# Fitting a nanobody to a Shewanella ABM domain protein

The surface this nanobody covers is a mostly hydrophobic patch on an ABM domain-containing protein from Shewanella, where helices meet the strands of a sheet. The nanobody reaches it with its binding loops, CDR1, CDR2 and CDR3.

Target sequence: MGQLWINAGLVTEAGLDTDEVRLALHTLAASTVKEAGCIKFEVLQHQDNPSRFTLWEHWVSSDALSAHFEAEHTLAYLARNLTKVTYIENLTMVTNEEK

Starting nanobody: QVQLQESGGGLVQAGGSLKLSCTASGLLFYILLEGWFRQIARKKREFVASIRRIGGSTNYLDSVKGRFIISRDDAKNTLYLQMNSLKPEDTAVYYCAASYSYSFTTDEEAYQYWGQGTQVTVSS

Folding the sequences together gives this model.
Amino acid sequence: MGQLWINAGLVTEAGLDTDEVRLALHTLAASTVKEAGCIKFEVLQHQDNPSRFTLWEHWVSSDALSAHFEAEHTLAYLARNLTKVTYIENLTMVTNEEK
Amino acid sequence: QVQLQESGGGLVQAGGSLKLSCTASGLLFYILLEGWFRQIARKKREFVASIRRIGGSTNYLDSVKGRFIISRDDAKNTLYLQMNSLKPEDTAVYYCAASYSYSFTTDEEAYQYWGQGTQVTVSS
């Protein structure tokens, strides 16, 4: 039940205003960083394709991430259908520690 | 990532029942929608039922409403399809599927992870 490093790709749903999506993601991030188990939750917009966003996340535990998906601010964002997830990666910090 | 494994298929007489199970493993927190699809012969997989992992709301293909019940056991990470009043036209390979989408969708392309399928055969 160790810490989680997450990288997620999002794309704006067809026909939606990217500026609206950008503001909604900013609001989501502002709420998410207040969660007790959230170490990092950053939203980055792609310069070469502004309809695409990358989330960079760090959580204290899997329980913290589970709580995030049950949080009202998360569900309110998801219910708006503004973005589609294109990938999610679970990552490990690179160290010089022997495997 | 996410691995899905179906079980519970088999041969059953028309009017009978079967309960399918789908056990999920891997990084499941981002999976917000789980569903069952079926493939009849060489046709495209057709949506059967789905359930949101958070809150448990469900959606069904019209022709199975009232006969099929989708459910899940969160503690076991297992999805179920209780199939009652089975008809020969329900004969198919049944697949469980998982999606990052919170919104209901019947489009198979919206589901990122799939099991290998389990055969259900309903004899007349």

All structures and binding changes described here come from computation, with no laboratory measurement. Residues are numbered sequentially along each chain, without an antibody numbering scheme. Each candidate is built on the best design so far and compared with it. Replaced residues always belong to the binder, and the residues they touch belong to the target.

## Candidate 1

Asparagine in place of Leu27 and isoleucine in place of Leu32 both alter CDR1. Leu27 rests on target Asn90, and Leu32 on Phe69 and Leu78. Following these replacements, predicted binding is reduced, and the starting design stays. Asn27 still meets Asn90, but Ile32 reaches only Phe69. Isoleucine branches closer to the backbone and may fit less well, although the polar Asn27 could also be responsible.

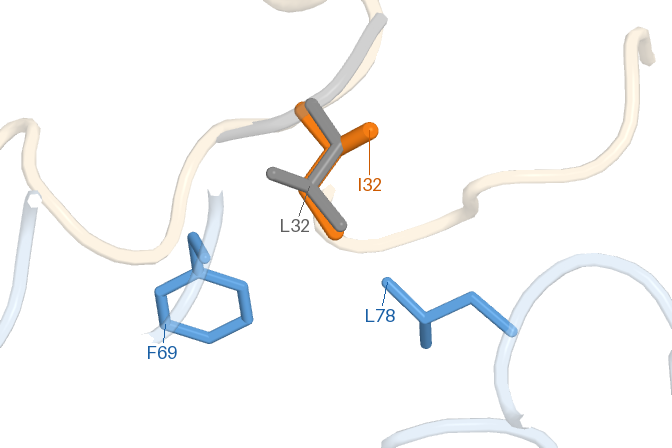
Isoleucine in place of Leu32 near Phe69 and Leu78, with the old side chain gray, the new one orange and target residues blue. Throughout, dashed lines are the polar contacts of just the one model drawn; the text follows the consensus of the predictions, so the two can differ.

## Candidate 2

This candidate has arginine in place of Tyr30 and methionine in place of CDR3's Tyr102. Tyr30 lies against target Ile6, Leu65, Phe69 and Ile88, while Tyr102 covers Leu75, Leu78 and Ala79. With these installed, the nanobody is expected to prove a far inferior binder, and both are discarded. No reliable binding pose emerges. A charge among hydrophobic residues is probably costly, as may be the loss of either ring.

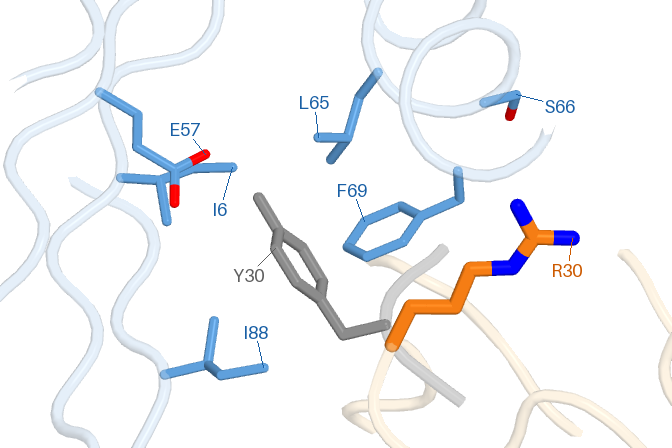
Arginine in place of Tyr30, near target Ile6, Leu65, Phe69 and Ile88.

## Candidate 3

Valine in place of Leu27, which touches target Asn90, comes with glutamate in place of Ala110, a CDR3 residue with no lasting contact. With both in place, the target is predicted to be engaged better, and this becomes the best design so far. Val27 keeps the Asn90 contact, and Glu110 forms a salt bridge with target Lys84. The charge pair plausibly explains the gain, though valine may contribute.

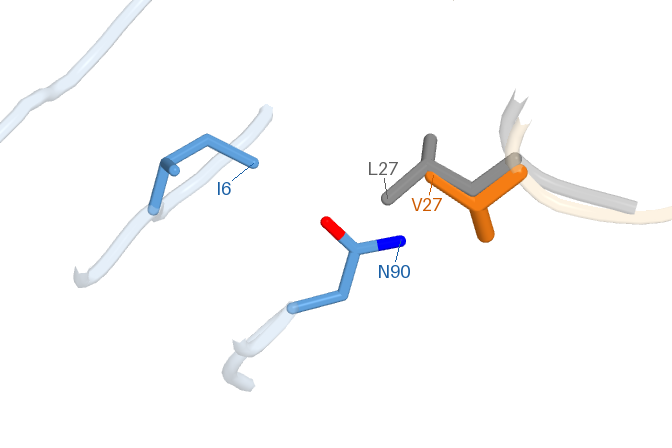
Valine in place of Leu27, near target Ile6 and Asn90.

## Candidate 4

Glutamate in place of Leu32 is paired with tyrosine in place of CDR2's Ile54. Leu32 contacts target Phe69 and Leu78, and Ile54 contacts Leu75. The computed binding of this variant is far weaker than that of candidate 3, which stays. The complex cannot be modelled with confidence. A carboxylate probably suits the nonpolar helix face poorly, and tyrosine may crowd it.

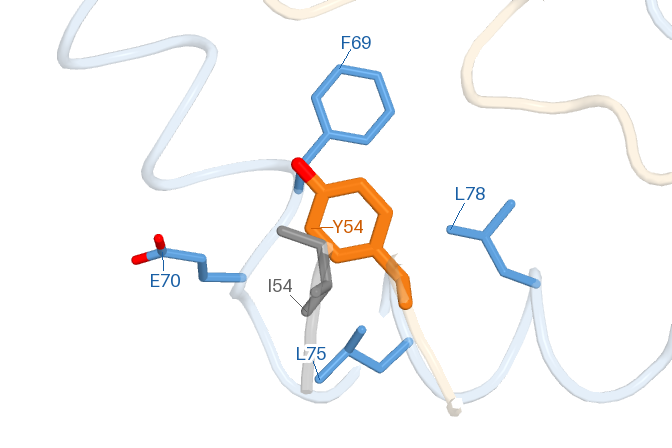
Tyrosine in place of Ile54, near target Phe69, Glu70, Leu75 and Leu78.

## Candidate 5

Here the binder has aspartate in place of Phe29 and tryptophan in place of Tyr100. Phe29 touches target Leu4, Ser62 and Leu65, while Tyr100, in CDR3, lies on Val85 and Ile88. Following these replacements, predicted binding is enhanced, and both are carried forward.

Asp29 hydrogen bonds to Ser62 and Ser66 and still touches Leu65. Trp100 spreads along the target strand over Val85, Thr86, Tyr87 and Ile88, while binder Leu32 lets go of Leu78. The broader ring and the better match to the serines could each help.

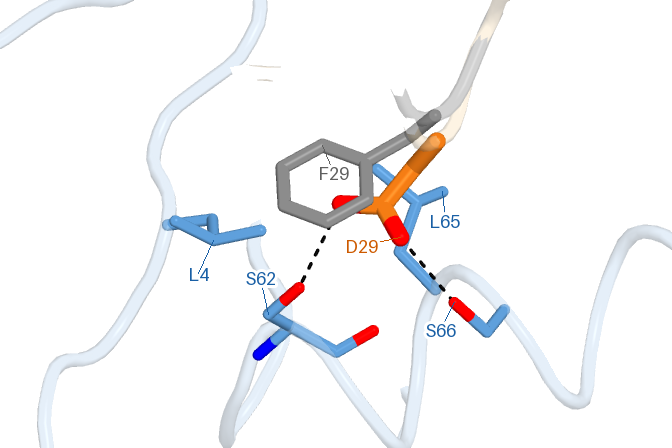
Aspartate in place of Phe29, near target Leu4, Ser62, Leu65 and Ser66.

## Candidate 6

Phenylalanine in place of Asp29 accompanies glycine in place of Ser103. Asp29 hydrogen bonds to target Ser62 and Ser66, and Ser103 to Asn81. With these installed, the nanobody is predicted to be an inferior binder, so candidate 5 stays. Phe29 regains its former contacts, but Gly103 only grazes Asn81. Binder Tyr30 also loses its contact with Leu65 and a hydrogen bond it had made to target Glu57. Fewer polar pairings, or a looser CDR3, may explain the decline.

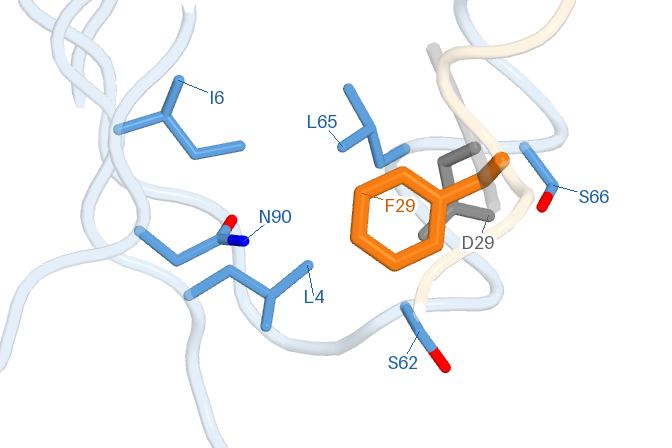
Phenylalanine in place of Asp29, near target Leu4, Ser62, Leu65 and Ser66.

## Candidate 7

Valine goes in place of both Leu32, which touches target Phe69, and Trp100, which covers the strand from Val85 to Ile88. With the valines in place, the target is predicted to be engaged far worse than by candidate 5, and neither is kept. The pose is uncertain. Both side chains shrink, probably leaving hydrophobic surface uncovered.

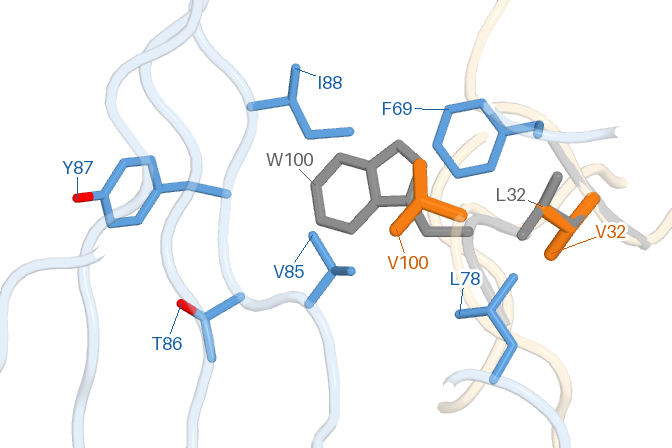
Valines in place of Trp100 and Leu32, laid onto the earlier design's pose near target Phe69, Leu78 and Val85 to Ile88.

## Candidate 8

This candidate carries glycine in place of Tyr102 and glutamine in place of Glu110. Tyr102 rests on target Leu75, Leu78 and Ala79, and Glu110 pairs with Lys84. Its modelled binding is far weaker than that of candidate 5, and it is set aside. No dependable pose is found. Glycine removes the whole ring and glutamine removes the charge, so both losses may count.

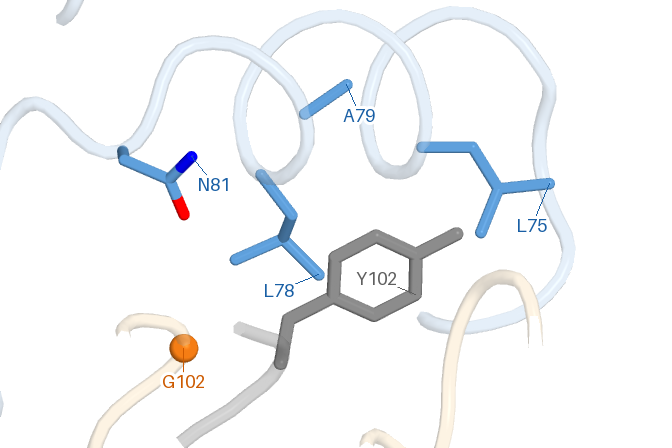
Glycine in place of Tyr102, near target Leu75, Leu78, Ala79 and Asn81.

## Candidate 9

Isoleucine in place of Asp29, the partner of target Ser62 and Ser66, comes with glutamine in place of Trp100, on the target strand. Following these replacements, predicted binding is greatly reduced, and candidate 5 stays. The binder has no convincing placement. Glutamine is probably a poor cover for Val85 and Ile88, and branched isoleucine may sit awkwardly beside the serines.

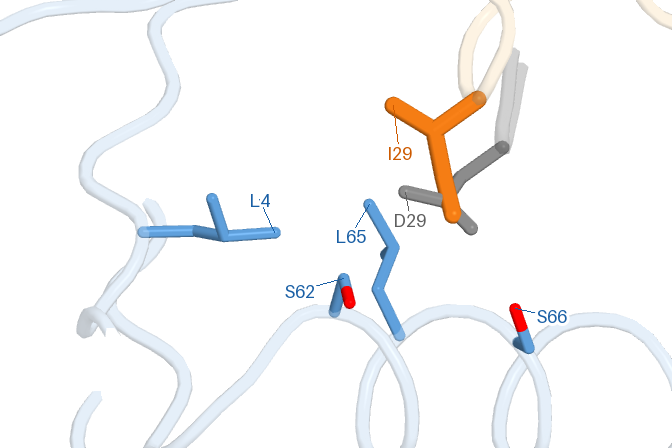
Isoleucine in place of Asp29, near target Leu4, Ser62, Leu65 and Ser66.

## Candidate 10

Isoleucine in place of Trp100 and serine in place of Tyr102 alter the residues that lie on the target's Val85 strand and Leu75 helix, respectively. With these installed, the nanobody is expected to prove a far inferior binder, and both are dropped. The pose is again unreliable, probably because these smaller side chains cannot cover what the rings did.

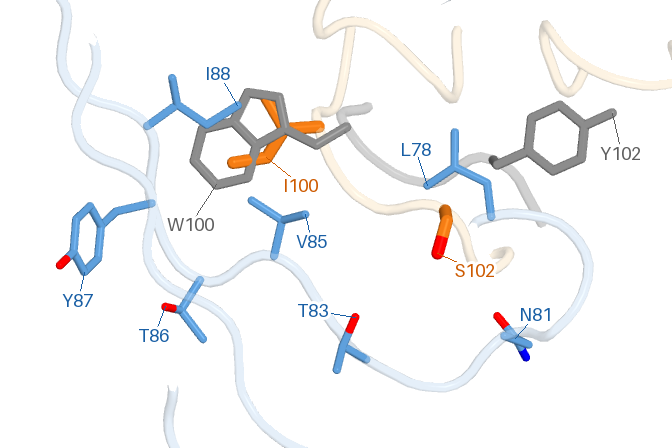
Isoleucine in place of Trp100 and serine in place of Tyr102, near target Leu78, Asn81 and Val85 to Ile88.

## Candidate 11

Alanine in place of Asp29 is combined with glutamate in place of Ile54. Asp29 bonds to target Ser62 and Ser66, and Ile54 touches Leu75. With both in place, the target is predicted to be engaged about as well as by candidate 5, which is retained.

Ala29 rests against Leu65 and Ser66, and Glu54 still touches Leu75. Binder Tyr30 leaves Glu57 and Leu65 and hydrogen bonds to target Asn90. The bonds to the serines therefore seem dispensable, unless other changes offset their loss.

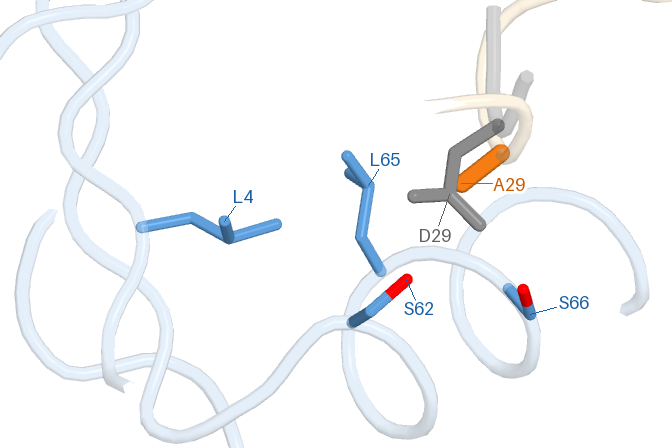
Alanine in place of Asp29, near target Leu4, Ser62, Leu65 and Ser66.

## Candidate 12

Leucine goes in place of both Val27, now only brushing target Asn90, and Trp100, which spans Val85 to Ile88. This variant's predicted binding is far weaker than that of candidate 5, and it is discarded. Leu27 settles against Asn90, while Leu100 keeps Val85 and Ile88 but misses Thr86 and Tyr87. Since the starting design also had Leu27, the missing ring is the likelier cause.

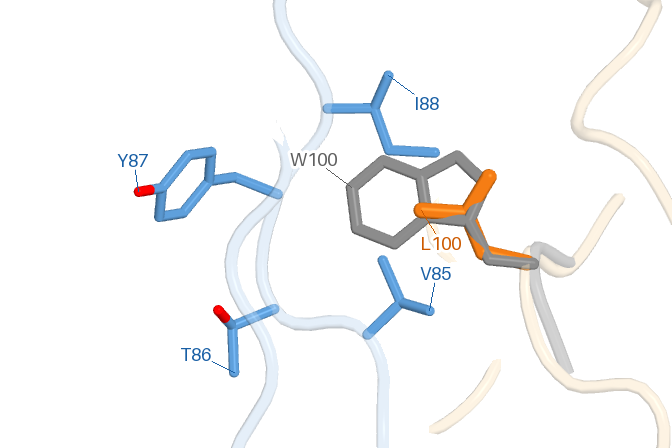
Leucine in place of Trp100, near target Val85, Thr86, Tyr87 and Ile88.

## Candidate 13

This candidate has phenylalanine in place of Tyr30 and alanine in place of Ile54. Tyr30 sits among target Ile6, Leu65, Phe69 and Ile88 and hydrogen bonds to Glu57, while Ile54 touches Leu75. Following these replacements, computed binding is reduced, so candidate 5 stays. Phe30 preserves the packing but has no hydroxyl for a hydrogen bond, and Ala54 makes no steady contact. Either loss could matter.

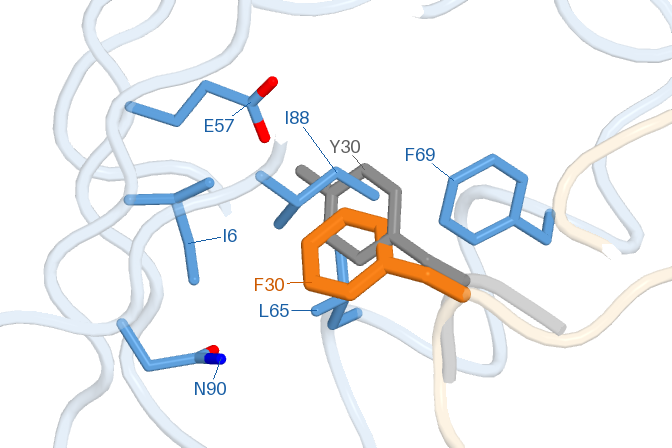
Phenylalanine in place of Tyr30, near target Ile6, Glu57, Leu65, Phe69 and Ile88.

## Candidate 14

Leucine in place of Trp100, on the target strand, accompanies tryptophan in place of Glu110, the partner of target Lys84. With these installed, the nanobody is predicted to be a far inferior binder, and neither is kept. Leu100 again reaches only Val85 and Ile88, and Trp110 leans on Lys84 without a salt bridge. Binder Ile54 gains Phe69, while Tyr30 loses its bond to Glu57. The resemblance to candidate 12 suggests that leucine is a poor substitute at position 100.

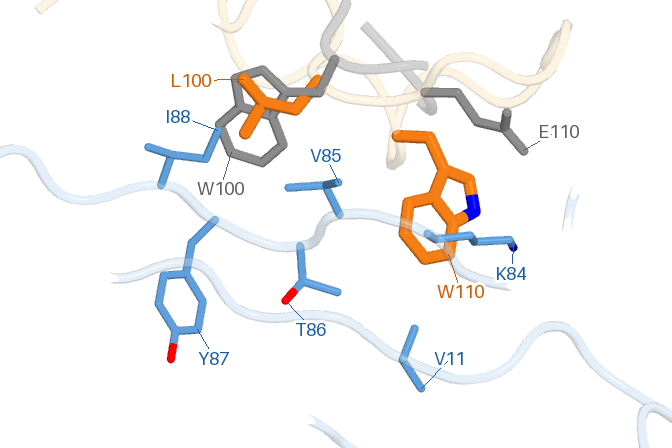
Leucine in place of Trp100 and tryptophan in place of Glu110, near target Lys84 to Ile88.

## Candidate 15

Phenylalanine in place of Trp100, which covers target Val85 to Ile88, comes with arginine in place of Tyr102, which covers Leu75, Leu78 and Ala79. With both in place, the target is predicted to be engaged far worse, and candidate 5 stays. No trustworthy pose results. Phenylalanine resembles the original Tyr100, so suspicion falls more on placing a charge against the nonpolar helix.

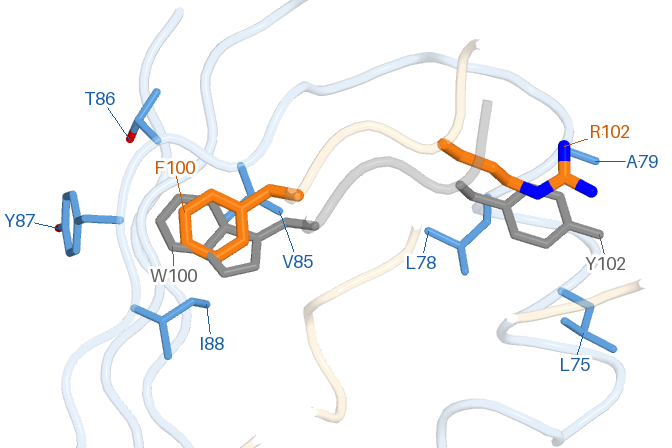
Phenylalanine in place of Trp100 and arginine in place of Tyr102, near target Leu75, Leu78, Ala79 and Val85 to Ile88.

## Candidate 16

Here CDR1 receives histidine in place of Asp29, beside target Ser62, Leu65 and Ser66, and tyrosine in place of Leu32, beside Phe69. The modelled binding of this variant is far weaker than that of candidate 5, and it is set aside.

His29 hydrogen bonds to Ser62 and touches Leu65, Ser66 and Phe69. Tyr32 meets Phe69 and Leu78 and bonds to the Phe69 backbone. Binder Arg53 gains a salt bridge with target Glu70, and Tyr30 trades Glu57 for Asn90. These seemingly favorable contacts do not explain the result.

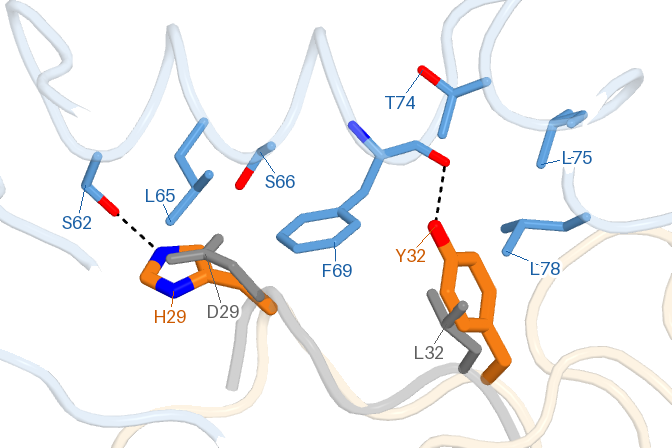
Histidine in place of Asp29 and tyrosine in place of Leu32, near target Ser62, Leu65, Ser66, Phe69 and Leu78.

## Candidate 17

Phenylalanine in place of Tyr30, which bonds to target Glu57 from its hydrophobic niche, is paired with threonine in place of Tyr102, on the Leu75 helix. Following these replacements, predicted binding is greatly reduced, and candidate 5 stays. The pose is unresolved. Phe30 accompanied a milder decline in candidate 13, which points toward the lost ring at position 102.

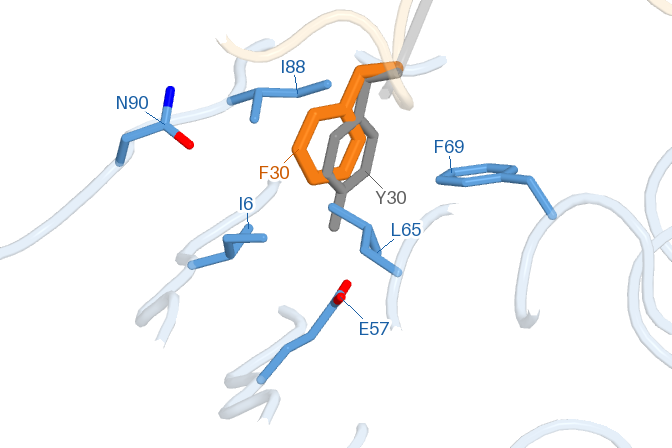
Phenylalanine in place of Tyr30, near target Ile6, Glu57, Leu65, Phe69 and Ile88.

## Candidate 18

Proline in place of Asp29 comes with methionine in place of Glu34, also in CDR1. Asp29 bonds to target Ser62 and Ser66 and touches Leu65, whereas Glu34 has no regular contact. With these installed, the nanobody is expected to prove a superior binder, and it becomes the best design so far.

Pro29 nestles against Leu65 and Ser66, and Met34 stays clear of the target. Binder Tyr30 moves from Glu57 and Leu65 to hydrogen bond with Asn90. Candidate 11 made similar contacts without a gain, so they are not a sufficient explanation. Proline may stiffen the loop, or methionine may help from within the nanobody.

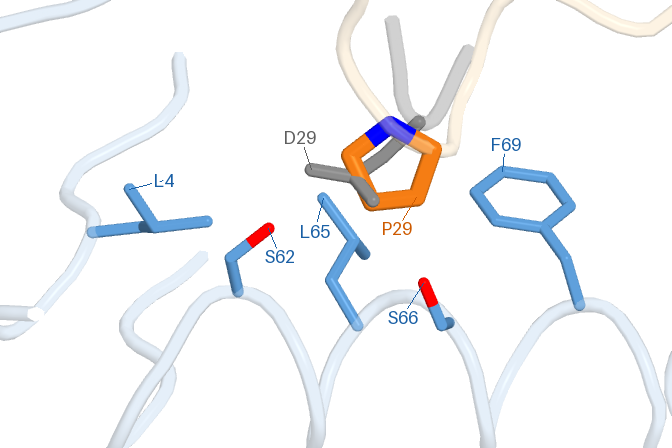
Proline in place of Asp29, near target Ser62, Leu65, Ser66 and Phe69.

## Candidate 19

Proline in place of Ile54, which touches target Leu75, is combined with alanine in place of Tyr102, which touches Leu75, Leu78 and Ala79. With both in place, the target is predicted to be engaged far worse than by candidate 18, which stays. Pro54 keeps Leu75, but Ala102 reaches only Leu78, and binder Tyr30 loses Asn90. Uncovering the helix is the likely cost, though proline may also distort CDR2.

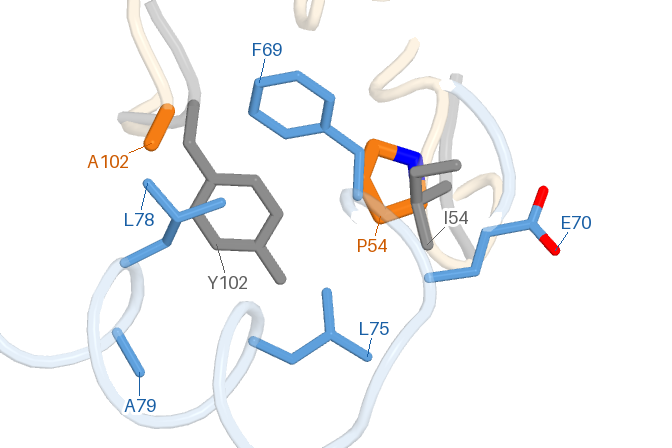
Alanine in place of Tyr102 and proline in place of Ile54, near target Phe69, Leu75, Leu78 and Ala79.

## The resulting design

Candidate 18 is the best overall, with a confidently modelled interface and far better predicted binding than the starting nanobody. It carries the replacements Val27, Pro29, Met34, Trp100 and Glu110.

Final nanobody: QVQLQESGGGLVQAGGSLKLSCTASGVLPYILLMGWFRQIARKKREFVASIRRIGGSTNYLDSVKGRFIISRDDAKNTLYLQMNSLKPEDTAVYYCAASWSYSFTTDEEEYQYWGQGTQVTVSS

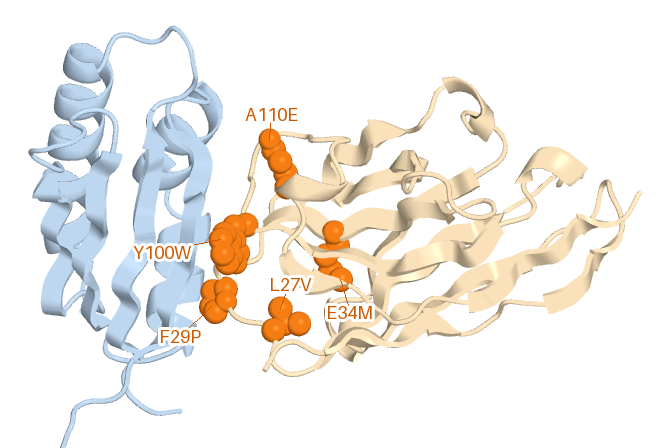
The final complex, with the target pale blue, the binder pale orange and the side chains that differ from the start as orange spheres.

## What this target wants from a binder

Because the replacements came in pairs, individual roles remain inferences. The predictions favor aromatic side chains at three binder positions. Tryptophan at 100 covers the target strand from Val85 to Ile88. Tyrosine at 102 covers Leu75, Leu78 and Ala79. Tyrosine at 30 sits against Ile6, Phe69 and Ile88, with a hydrogen bond to Asn90.

Around these, the predictions favor leucine at 32 against target Phe69, a side chain at 54 long enough to reach Leu75, and serine at 103 to bond with Asn81. Position 29 appears to suit a compact residue such as proline. Glutamate at 110 can pair with target Lys84, although that bridge is not a steady contact in the final model.

The changes to avoid, by the same predictions, are smaller or non-aromatic side chains at 100 and 102, charges at 30, 32 or 102, and departures from leucine at 32, even when they add contacts.